# An antibody Fv against the UPF0235 protein Ppha_2415

A proline sits in a helical stretch near the C-terminus of the target, flanked by a glutamate and a phenylalanine. The target is the UPF0235 protein Ppha_2415 from Pelodictyon phaeoclathratiforme, and the binder is an antibody Fv. Every structure here is a model, and every verdict on binding is a prediction drawn from the modeled interface, with nothing measured.

Target sequence: MIELREKNGSAVFVVKAQPRSSKSRVCGLYNGGLKVNLKAAPVDDAANRECCELFSKLFRIPPSRVHILSGQSSRTKTVMVEGISSKAAALVLEPFG

Starting design: VH: QVQLVQSGGGLVQPGGSLRVSCAASGFLISLFDMDWVRQAPGKGFEWVGRSRNEIDSYTTEYAASVRGRFTISRHTSEDLLYLELNTVKTEDTAVYFCARTVTTPTSDSDIYLFTDIWGQGTMVTVSS VL: DIQMTQSPSSVSASVGDRVIITCRASQGISDNLAWYQQKPGRAPRLLIYDSDLLKSGVPSRFSGRGSGTEFTLTINSLQPEDFATYYCQQTKSSSLTFGGGTKVEIK

Here is the predicted structure of the unmutated complex.
Amino acid sequence: MIELREKNGSAVFVVKAQPRSSKSRVCGLYNGGLKVNLKAAPVDDAANRECCELFSKLFRIPPSRVHILSGQSSRTKTVMVEGISSKAAALVLEPFG
Amino acid sequence: QVQLVQSGGGLVQPGGSLRVSCAASGFLISLFDMDWVRQAPGKGFEWVGRSRNEIDSYTTEYAASVRGRFTISRHTSEDLLYLELNTVKTEDTAVYFCARTVTTPTSDSDIYLFTDIWGQGTMVTVSS
Amino acid sequence: DIQMTQSPSSVSASVGDRVIITCRASQGISDNLAWYQQKPGRAPRLLIYDSDLLKSGVPSRFSGRGSGTEFTLTINSLQPEDFATYYCQQTKSSSLTFGGGTKVEIK
Repeated sequence: MIELREKNGSAVFVVKAQPRSSKSRVCGLYNGGLKVNLKAAPVDDAANRECCELFSKLFRIPPSRVHILSGQSSRTKTVMVEGISSKAAALVLEPFG
Repeated sequence: QVQLVQSGGGLVQPGGSLRVSCAASGFLISLFDMDWVRQAPGKGFEWVGRSRNEIDSYTTEYAASVRGRFTISRHTSEDLLYLELNTVKTEDTAVYFCARTVTTPTSDSDIYLFTDIWGQGTMVTVSS
Repeated sequence: DIQMTQSPSSVSASVGDRVIITCRASQGISDNLAWYQQKPGRAPRLLIYDSDLLKSGVPSRFSGRGSGTEFTLTINSLQPEDFATYYCQQTKSSSLTFGGGTKVEIK
């Protein structure tokens, strides 16, 4: 089950990034959060942009509304989807976990 | 929790009409593409058609074998999906499954589809 | 349409065996392939999508490999509940073509 928190109307969840993958994709459940594969190195701004683009496409919101709240240089990242409630996010993420 | 429960089906004569219904619980069908897939007795699967999600304005597409004869529709606020079979032929005899299809992104700008929740199936028999 | 060819059509195996099922596409489909398990009288169950991603709740003894036109499903240590028919499905085109199936039977 994916653990979701809400901050000012926006869902927040943990992402575990697997860097230097052949392609970028959402993989599935990881300890209450989501595992993702990213092509870029984990400490690279490109990896954070890749991560935001994945969730932008998944939640169908602009990339500017996906934020890395912490873990910008870490494989473990805290992600916020601006303007998507925790209930709404749970519906979108349910197939993965 | 999440499930698709089907109803309708049964016996229909060639040239006749029949409706199969599919009710979702535990999720909103507006968020997903919804597919119909059939399995003739003792055979494999054949995709029948799709109603796309809200972002794509619920547009529909059909396999060539059923285009012009079958109609997929939604009652989205009730999380209901329908398949109307018209002008049926004996080769339409099959178990009909509704299914939820999820789109997920990749870095190569492609998206991929997977069909993760299936209804229990509804038998439609076309016989004179 | 993209045609999917599965082999073998059936396999007899014992509990604990490693079973390998092959699926071949008539044209390149990149990683757009899913694997399903179906037991008699039941709806199919999604096992693997995007060629190698294990669906949540599916045992880790199932694994998928392949890209392009050649794909495999491997069951590493067959369990009694794994006797079923397995289908591949291409997900590159919207028509969602399926393989003909592989029946895994108890020896």

Binder residues carry H: or L: for the heavy or light chain, numbered sequentially along each, and target residues have no prefix. At the start, the heavy chain covers Leu91, Glu94, Pro95 and Phe96 and reaches Lys57, Leu58 and Arg60. The light chain mainly faces Lys23 and the strand from Arg25 to Cys27. Each variant is made from the incumbent, the best design so far, and compared with it.

## The Pro95 helix and its surroundings

Variant 1 is H:G26Y/H:I55E/H:D116W. In CDR-H1, H:Gly26 has no lasting contact; in CDR-H2, H:Ile55 rests against Arg60; and in CDR-H3, H:Asp116 grazes Pro95. When these replacements go into the binder, predicted affinity falls sharply. The model finds no reliable pose, so there are no contacts to show whether the added rings or the new acid are responsible.

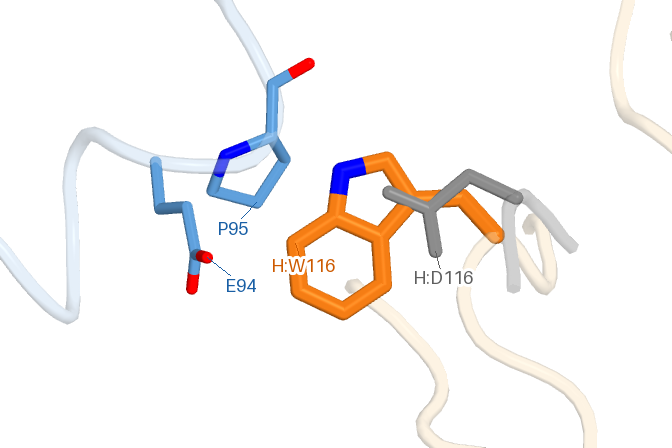
H:D116W beside Glu94 and Pro95, with the old side chain gray, the new one orange and target residues blue. In every panel, a dashed line is a polar contact in that particular model; a bond that most other predictions lack is treated as absent in the text.

Variant 2 is H:R100N/H:S107R/L:L53I. In CDR-H3, H:Arg100 forms a salt bridge with Glu94 and H:Ser107 hydrogen-bonds to the Ser24 backbone, while L:Leu53 in CDR-L2 lies against Arg25 and Cys27. If these replacements are made, binding is predicted to be far poorer. The pose is again uncertain. Asparagine cannot supply a positive partner for Glu94, which is one plausible cost, though it is not isolated.

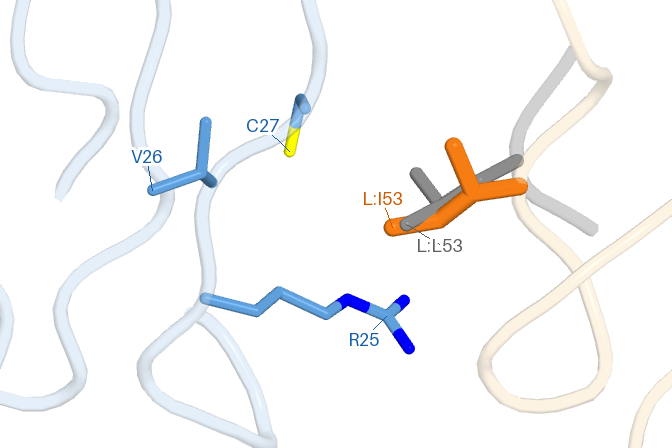
L:L53I beside Arg25, Val26 and Cys27.

Variant 3 is H:L31M, at a CDR-H1 leucine that touches Leu91. Following this replacement, the target is expected to be bound about as well as by the incumbent, which stays. Methionine keeps Leu91 and reaches Val92, and H:Tyr112 now meets Lys23. One flexible hydrophobic side chain seems to stand in for another, with no evident benefit from the extra contacts.

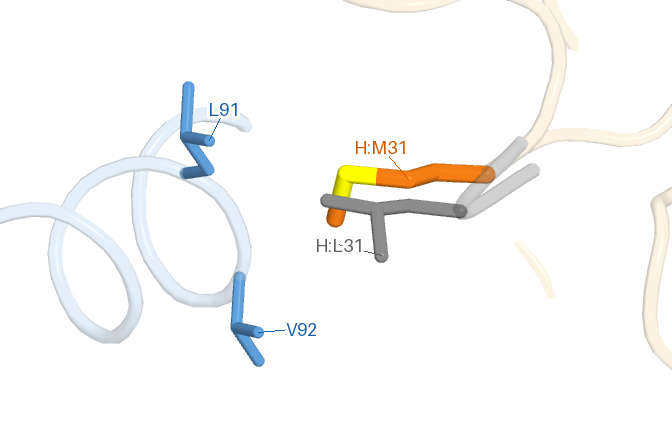
H:L31M with Leu91 and Val92.

Variant 4 is H:F32L/H:I55K/H:D116E. The ring of H:Phe32 in CDR-H1 sits against Pro95, H:Ile55 touches Arg60, and H:Asp116 only brushes Pro95. With these replacements in the binder, computed affinity drops steeply, and no dependable pose emerges. Losing the ring and placing a lysine near Arg60 could both hurt, but this is inference from chemistry alone.

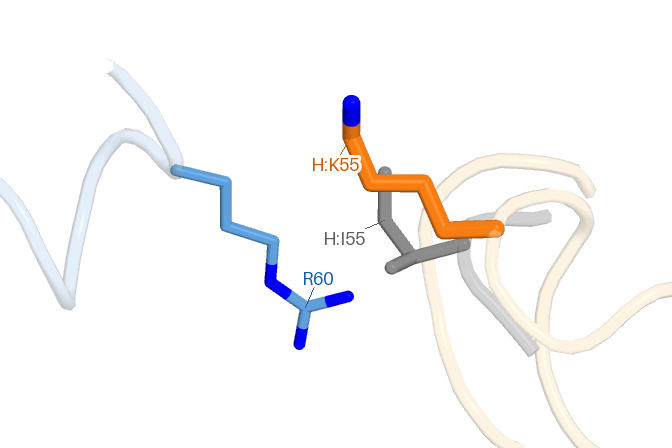
H:I55K near Arg60, with the variant laid onto the earlier design's pose.

Variant 5 is H:L31F/H:V102I/L:Y49K. H:Leu31 contacts Leu91, H:Val102 in CDR-H3 contacts Pro95, and the framework residue L:Tyr49 hydrogen-bonds to the Cys27 backbone. If all three are replaced, modeled binding is poorer. Each new residue keeps its predecessor's partner, and L:Asp31 gains a salt bridge to Arg25. However, H:Phe114 leaves Pro95, and L:Asp50 loses its Lys23 salt bridge and its backbone hydrogen bond to Arg25. The cost may lie in these disturbed neighbors.

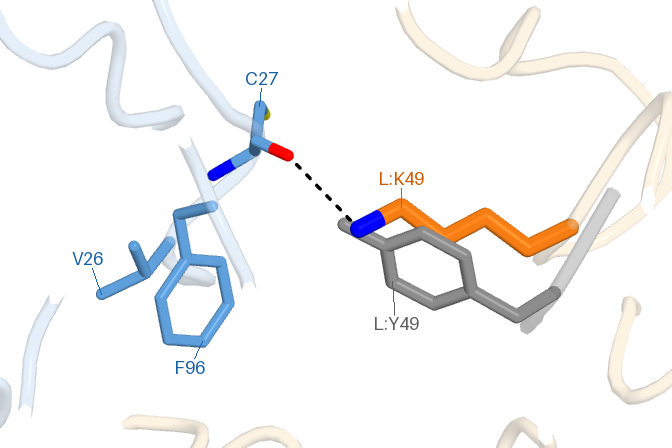
L:Y49K with Val26, Cys27 and Phe96.

Variant 6 is H:F32G, at the ring that lies against Pro95. Following this replacement, the target is predicted to be bound less well than by the incumbent. Glycine makes no stable contact. Since it is the only replacement, the loss probably reflects the missing phenyl ring, whose flat face suits the nonpolar ring of a proline.

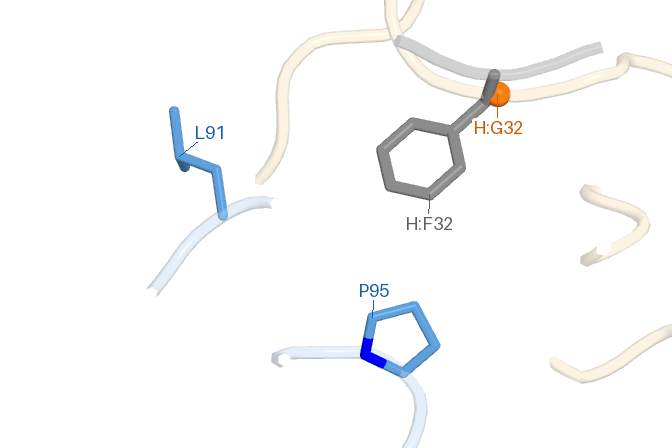
H:F32G with Leu91 and Pro95.

## The charged residues Lys23, Glu94 and Arg25

Variant 7 is L:D31S, at a CDR-L1 aspartate that forms a salt bridge with Lys23. When serine goes in, predicted affinity rises, and this variant becomes the incumbent. L:Ser31 hydrogen-bonds to the same lysine. With L:Asp50 and L:Asp52 already facing this basic patch, a neutral hydroxyl may hold Lys23 with less crowding of negative charge and a smaller cost of shedding water.

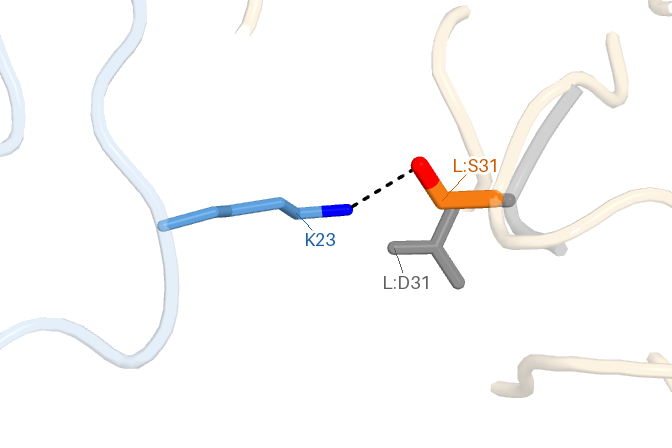
L:D31S next to Lys23.

Variant 8 is H:R100F/H:D116S. H:Arg100 pairs with Glu94, and H:Asp116 skims Pro95. If both are replaced, binding is expected to be poorer. H:Ser116 hydrogen-bonds to Glu94, while H:Phe100 gathers around Leu91 with H:Val2, H:Phe27 and H:Phe32. Meanwhile H:Leu31 loses Leu91, H:Phe32 loses Pro95, and H:Thr103 loses a hydrogen bond to Arg60. The new contacts apparently do not repay the lost salt bridge and rearranged packing.

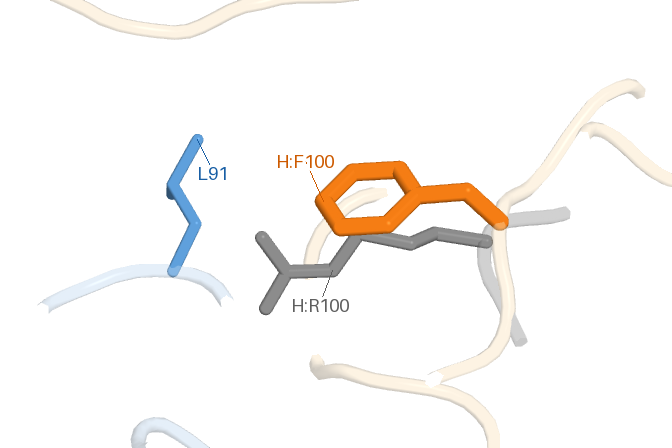
H:R100F near Leu91, with the old binder laid onto the new pose.

Variant 9 is H:Y112D/H:F114M/L:L53K. In CDR-H3, H:Tyr112 just reaches Val26 and H:Phe114 covers Pro95 and Phe96; L:Leu53 lies on Arg25 and Cys27. Following these replacements, the model has the target bound less well than by the incumbent. H:Asp112 gains a salt bridge to Arg25, but L:Asp52 loses its own. H:Met114 keeps only Pro95, and L:Lys53, still on Cys27, puts positive charge close to Arg25. Repulsion and lost aromatic packing may both contribute.

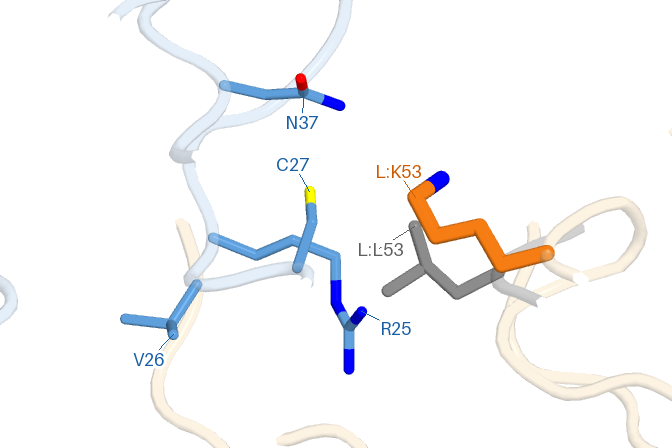
L:L53K among Arg25, Val26, Cys27 and Asn37.

## CDR-H3 and the neighboring loops

Variant 10 is H:I55P/H:S107A/L:N32D. H:Ile55 touches Arg60, H:Ser107 lies against Lys23 and Ser24 and hydrogen-bonds to the latter, and L:Asn32 in CDR-L1 has no regular partner. When these replacements go in, computed affinity rises, and all three are carried forward.

H:Pro55 keeps Arg60, while H:Ala107 and L:Asp32 make no lasting contact. H:Pro105 trades Leu54 and Leu58 for Arg60, H:Asp110 forms a salt bridge with Arg60, and H:Arg100 gains Pro95, although L:Tyr49 loses its bond to Cys27. CDR-H3 seems to resettle toward Arg60, but no single replacement can take the credit.

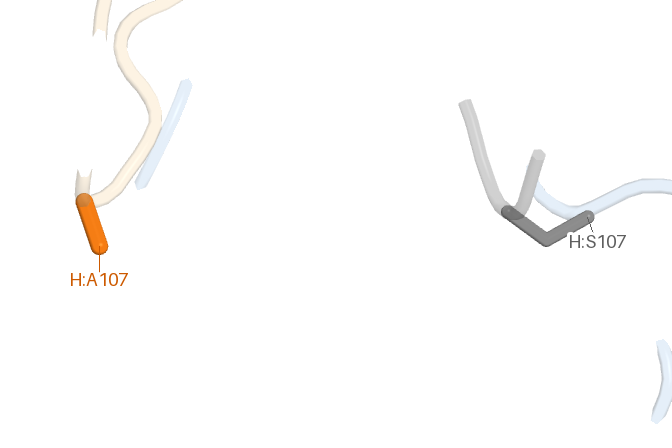
H:S107A, with the old binder laid onto the new pose and no target residue close enough to draw.

Variant 11 is H:S109G, at a CDR-H3 serine with no persistent target contact. If this replacement is made, binding is predicted to be far poorer. Glycine has no steady partner either; L:Asp50 loses a backbone hydrogen bond to Lys23, and L:Tyr49 regains Cys27. These contacts do not explain so large a fall, though glycine may loosen the loop.

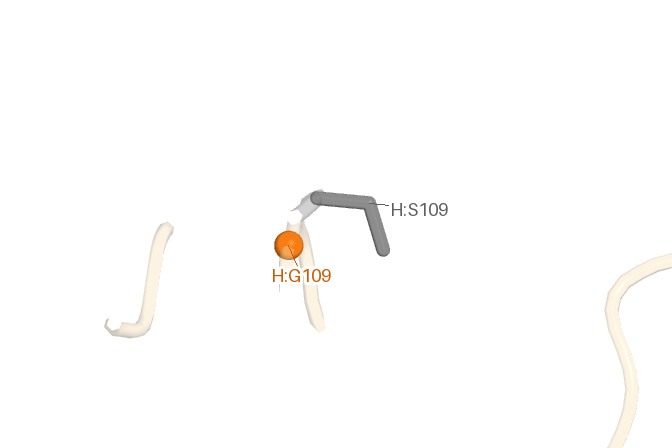
H:S109G, with no target residue near enough to show.

Variant 12 is H:L28F/H:D116Y/L:S31G. H:Leu28 in CDR-H1 rests on Leu91, H:Asp116 sits near the like-charged Glu94, and L:Ser31 hydrogen-bonds to Lys23. Following these replacements, the target is expected to be bound far less well than by the incumbent. H:Tyr116 hydrogen-bonds to Glu94 and touches Pro95, but H:Phe28 loses Leu91 and L:Gly31 hardly reaches Lys23. The pose shifts, adding contacts at Arg60 while taking H:Phe32 and H:Arg100 off Pro95. Relieving one repulsion apparently cannot offset the wider disruption.

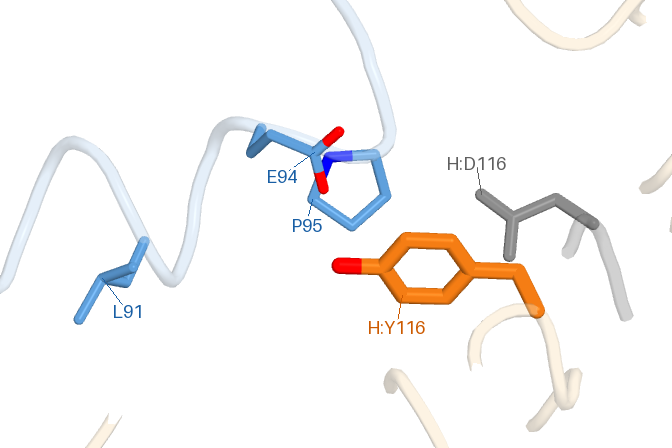
H:D116Y with Leu91, Glu94 and Pro95.

## CDR-L2 and the heavy-chain contacts at Leu91 and Arg60

Variant 13 is L:D50W. This CDR-L2 aspartate forms salt bridges with Lys23 and Arg25 and a backbone hydrogen bond to Lys23. When tryptophan takes its place, predicted affinity falls steeply. The indole only leans on Arg25, and the pose moves: CDR-H3 gains backbone hydrogen bonds to Lys57 as H:Leu28 and H:Leu31 leave Leu91. This basic patch probably suits a compact acid much better than a bulky neutral ring.

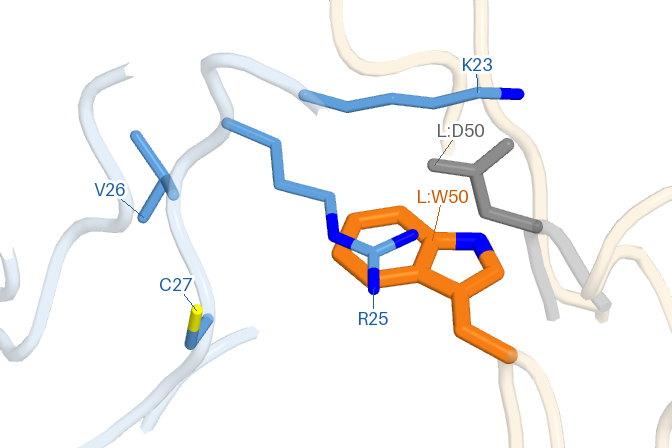
L:D50W with Lys23, Arg25, Val26 and Cys27.

Variant 14 is H:L28P/H:D110K. H:Leu28 contacts Leu91, and H:Asp110 in CDR-H3 pairs with Arg60. If both are replaced, modeled binding is better, and the variant becomes the incumbent. H:Pro28 keeps Leu91, while H:Lys110 has no stable partner. The salt bridge is gone, but H:Thr103 gains a backbone hydrogen bond to Arg60 and H:Thr104 meets Lys57. Proline may stiffen CDR-H1 while CDR-H3 finds a closer fit; the two effects are not separated.

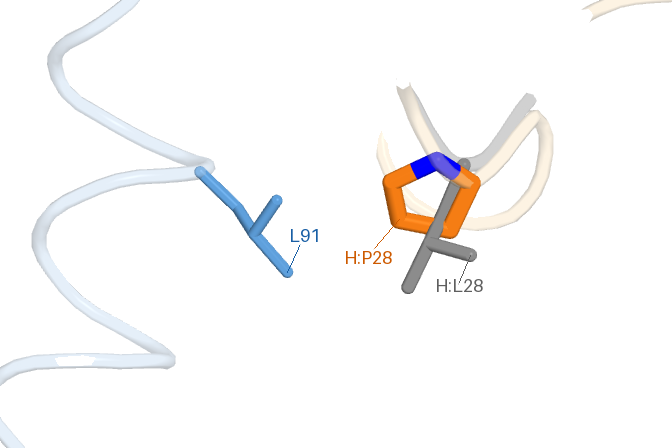
H:L28P beside Leu91.

Variant 15 is H:P28L/H:L31M, at two residues that touch Leu91. Following these replacements, the target is predicted to be bound much less well than by the incumbent. H:Met31 again reaches Leu91 and Val92, but the restored H:Leu28 only grazes Leu91, and CDR-H3 loses contacts with Lys57, Leu58 and Arg60. Because H:L31M alone is about neutral in variant 3, suspicion falls on removing the proline, although the background now differs.

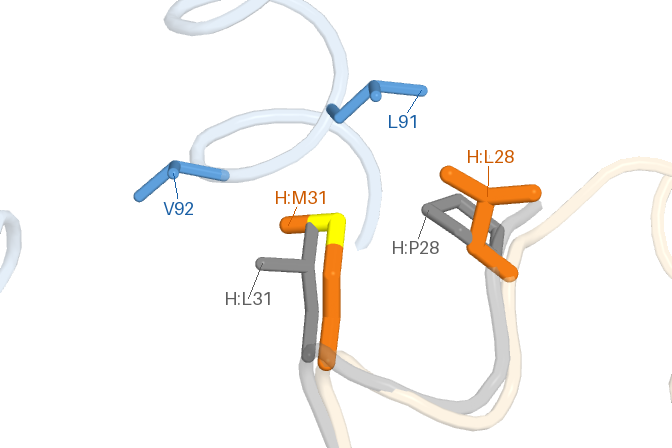
H:P28L/H:L31M with Leu91 and Val92.

Variant 16 is H:P105S/L:Y49L/L:L53S. In the incumbent, H:Pro105 in CDR-H3 lies against Lys57 and Arg60, L:Tyr49 is again bonded to the Cys27 backbone, and L:Leu53 covers Arg25 and Cys27. With these replacements in the binder, computed affinity falls. H:Ser105 keeps only Lys57, and neither L:Leu49 nor L:Ser53 holds the target. New contacts, including a salt bridge from H:Asp108 to Lys39, seem insufficient to make up for the lost packing and tyrosine hydroxyl.

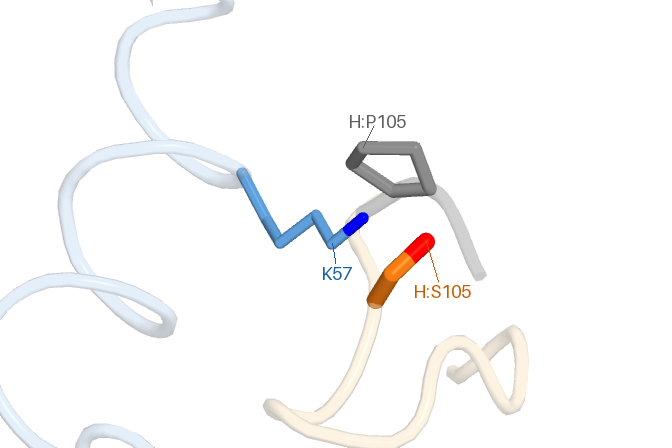
H:P105S near Lys57, with the old binder laid onto the new pose.

Variant 17 is H:N53Y/L:D52Q. H:Asn53 in CDR-H2 lightly touches Arg60, and L:Asp52 in CDR-L2 forms salt bridges with Lys23 and Arg25. If these replacements are made, binding is expected to be far poorer. Neither new side chain finds a steady partner. L:Asp32 picks up Lys23 and Arg25, but H:Thr103 loses its hydrogen bonds to Arg60 and H:Thr104 leaves Leu58. Removing the acid is a likely cause, though the tyrosine may share the blame.

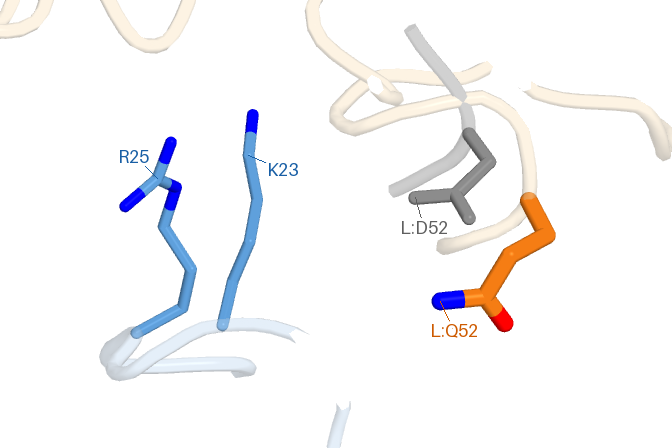
L:D52Q with Lys23 and Arg25.

## The whole interface

The best design overall is variant 14, which carries H:L28P/H:I55P/H:S107A/H:D110K/L:D31S/L:N32D and is predicted to bind far better than the start, with a confidently modeled interface.

Final design: VH: QVQLVQSGGGLVQPGGSLRVSCAASGFPISLFDMDWVRQAPGKGFEWVGRSRNEPDSYTTEYAASVRGRFTISRHTSEDLLYLELNTVKTEDTAVYFCARTVTTPTADSKIYLFTDIWGQGTMVTVSS VL: DIQMTQSPSSVSASVGDRVIITCRASQGISSDLAWYQQKPGRAPRLLIYDSDLLKSGVPSRFSGRGSGTEFTLTINSLQPEDFATYYCQQTKSSSLTFGGGTKVEIK

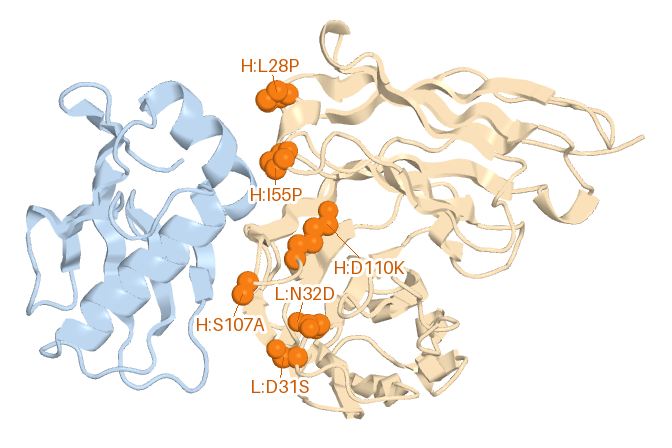
The final complex, with the target pale blue, the binder pale orange and side chains that differ from the start as orange spheres.

At Lys23 and Arg25, the predictions favor compact acids at L:Asp50 and L:Asp52, with a neutral hydrogen-bonding partner at L:Ser31. Where an acid sits appears to matter more than how many there are. Beside them, the favored design keeps the nonpolar L:Leu53 on the strand and the L:Tyr49 hydrogen bond to the Cys27 backbone.

On the C-terminal helix, they favor the aromatic H:Phe32 and H:Phe114 around Pro95, supported by H:Val102, and a positive H:Arg100 opposite Glu94. Leu91 is best met by modest nonpolar side chains, as at H:Pro28 and H:Leu31. Lys57, Leu58 and Arg60 are held by packing and hydrogen bonds from the uncharged H:Pro55, H:Thr103, H:Thr104 and H:Pro105. Many of these preferences rest on combined replacements or on contacts alone, so they remain tentative.

The clearest things to avoid, by these predictions, are glycine in place of H:Phe32 or H:Ser109 and a bulky ring in place of L:Asp50. More broadly, they disfavor gaining a local contact at the expense of the packing on the helix or the CDR-L2 salt bridges.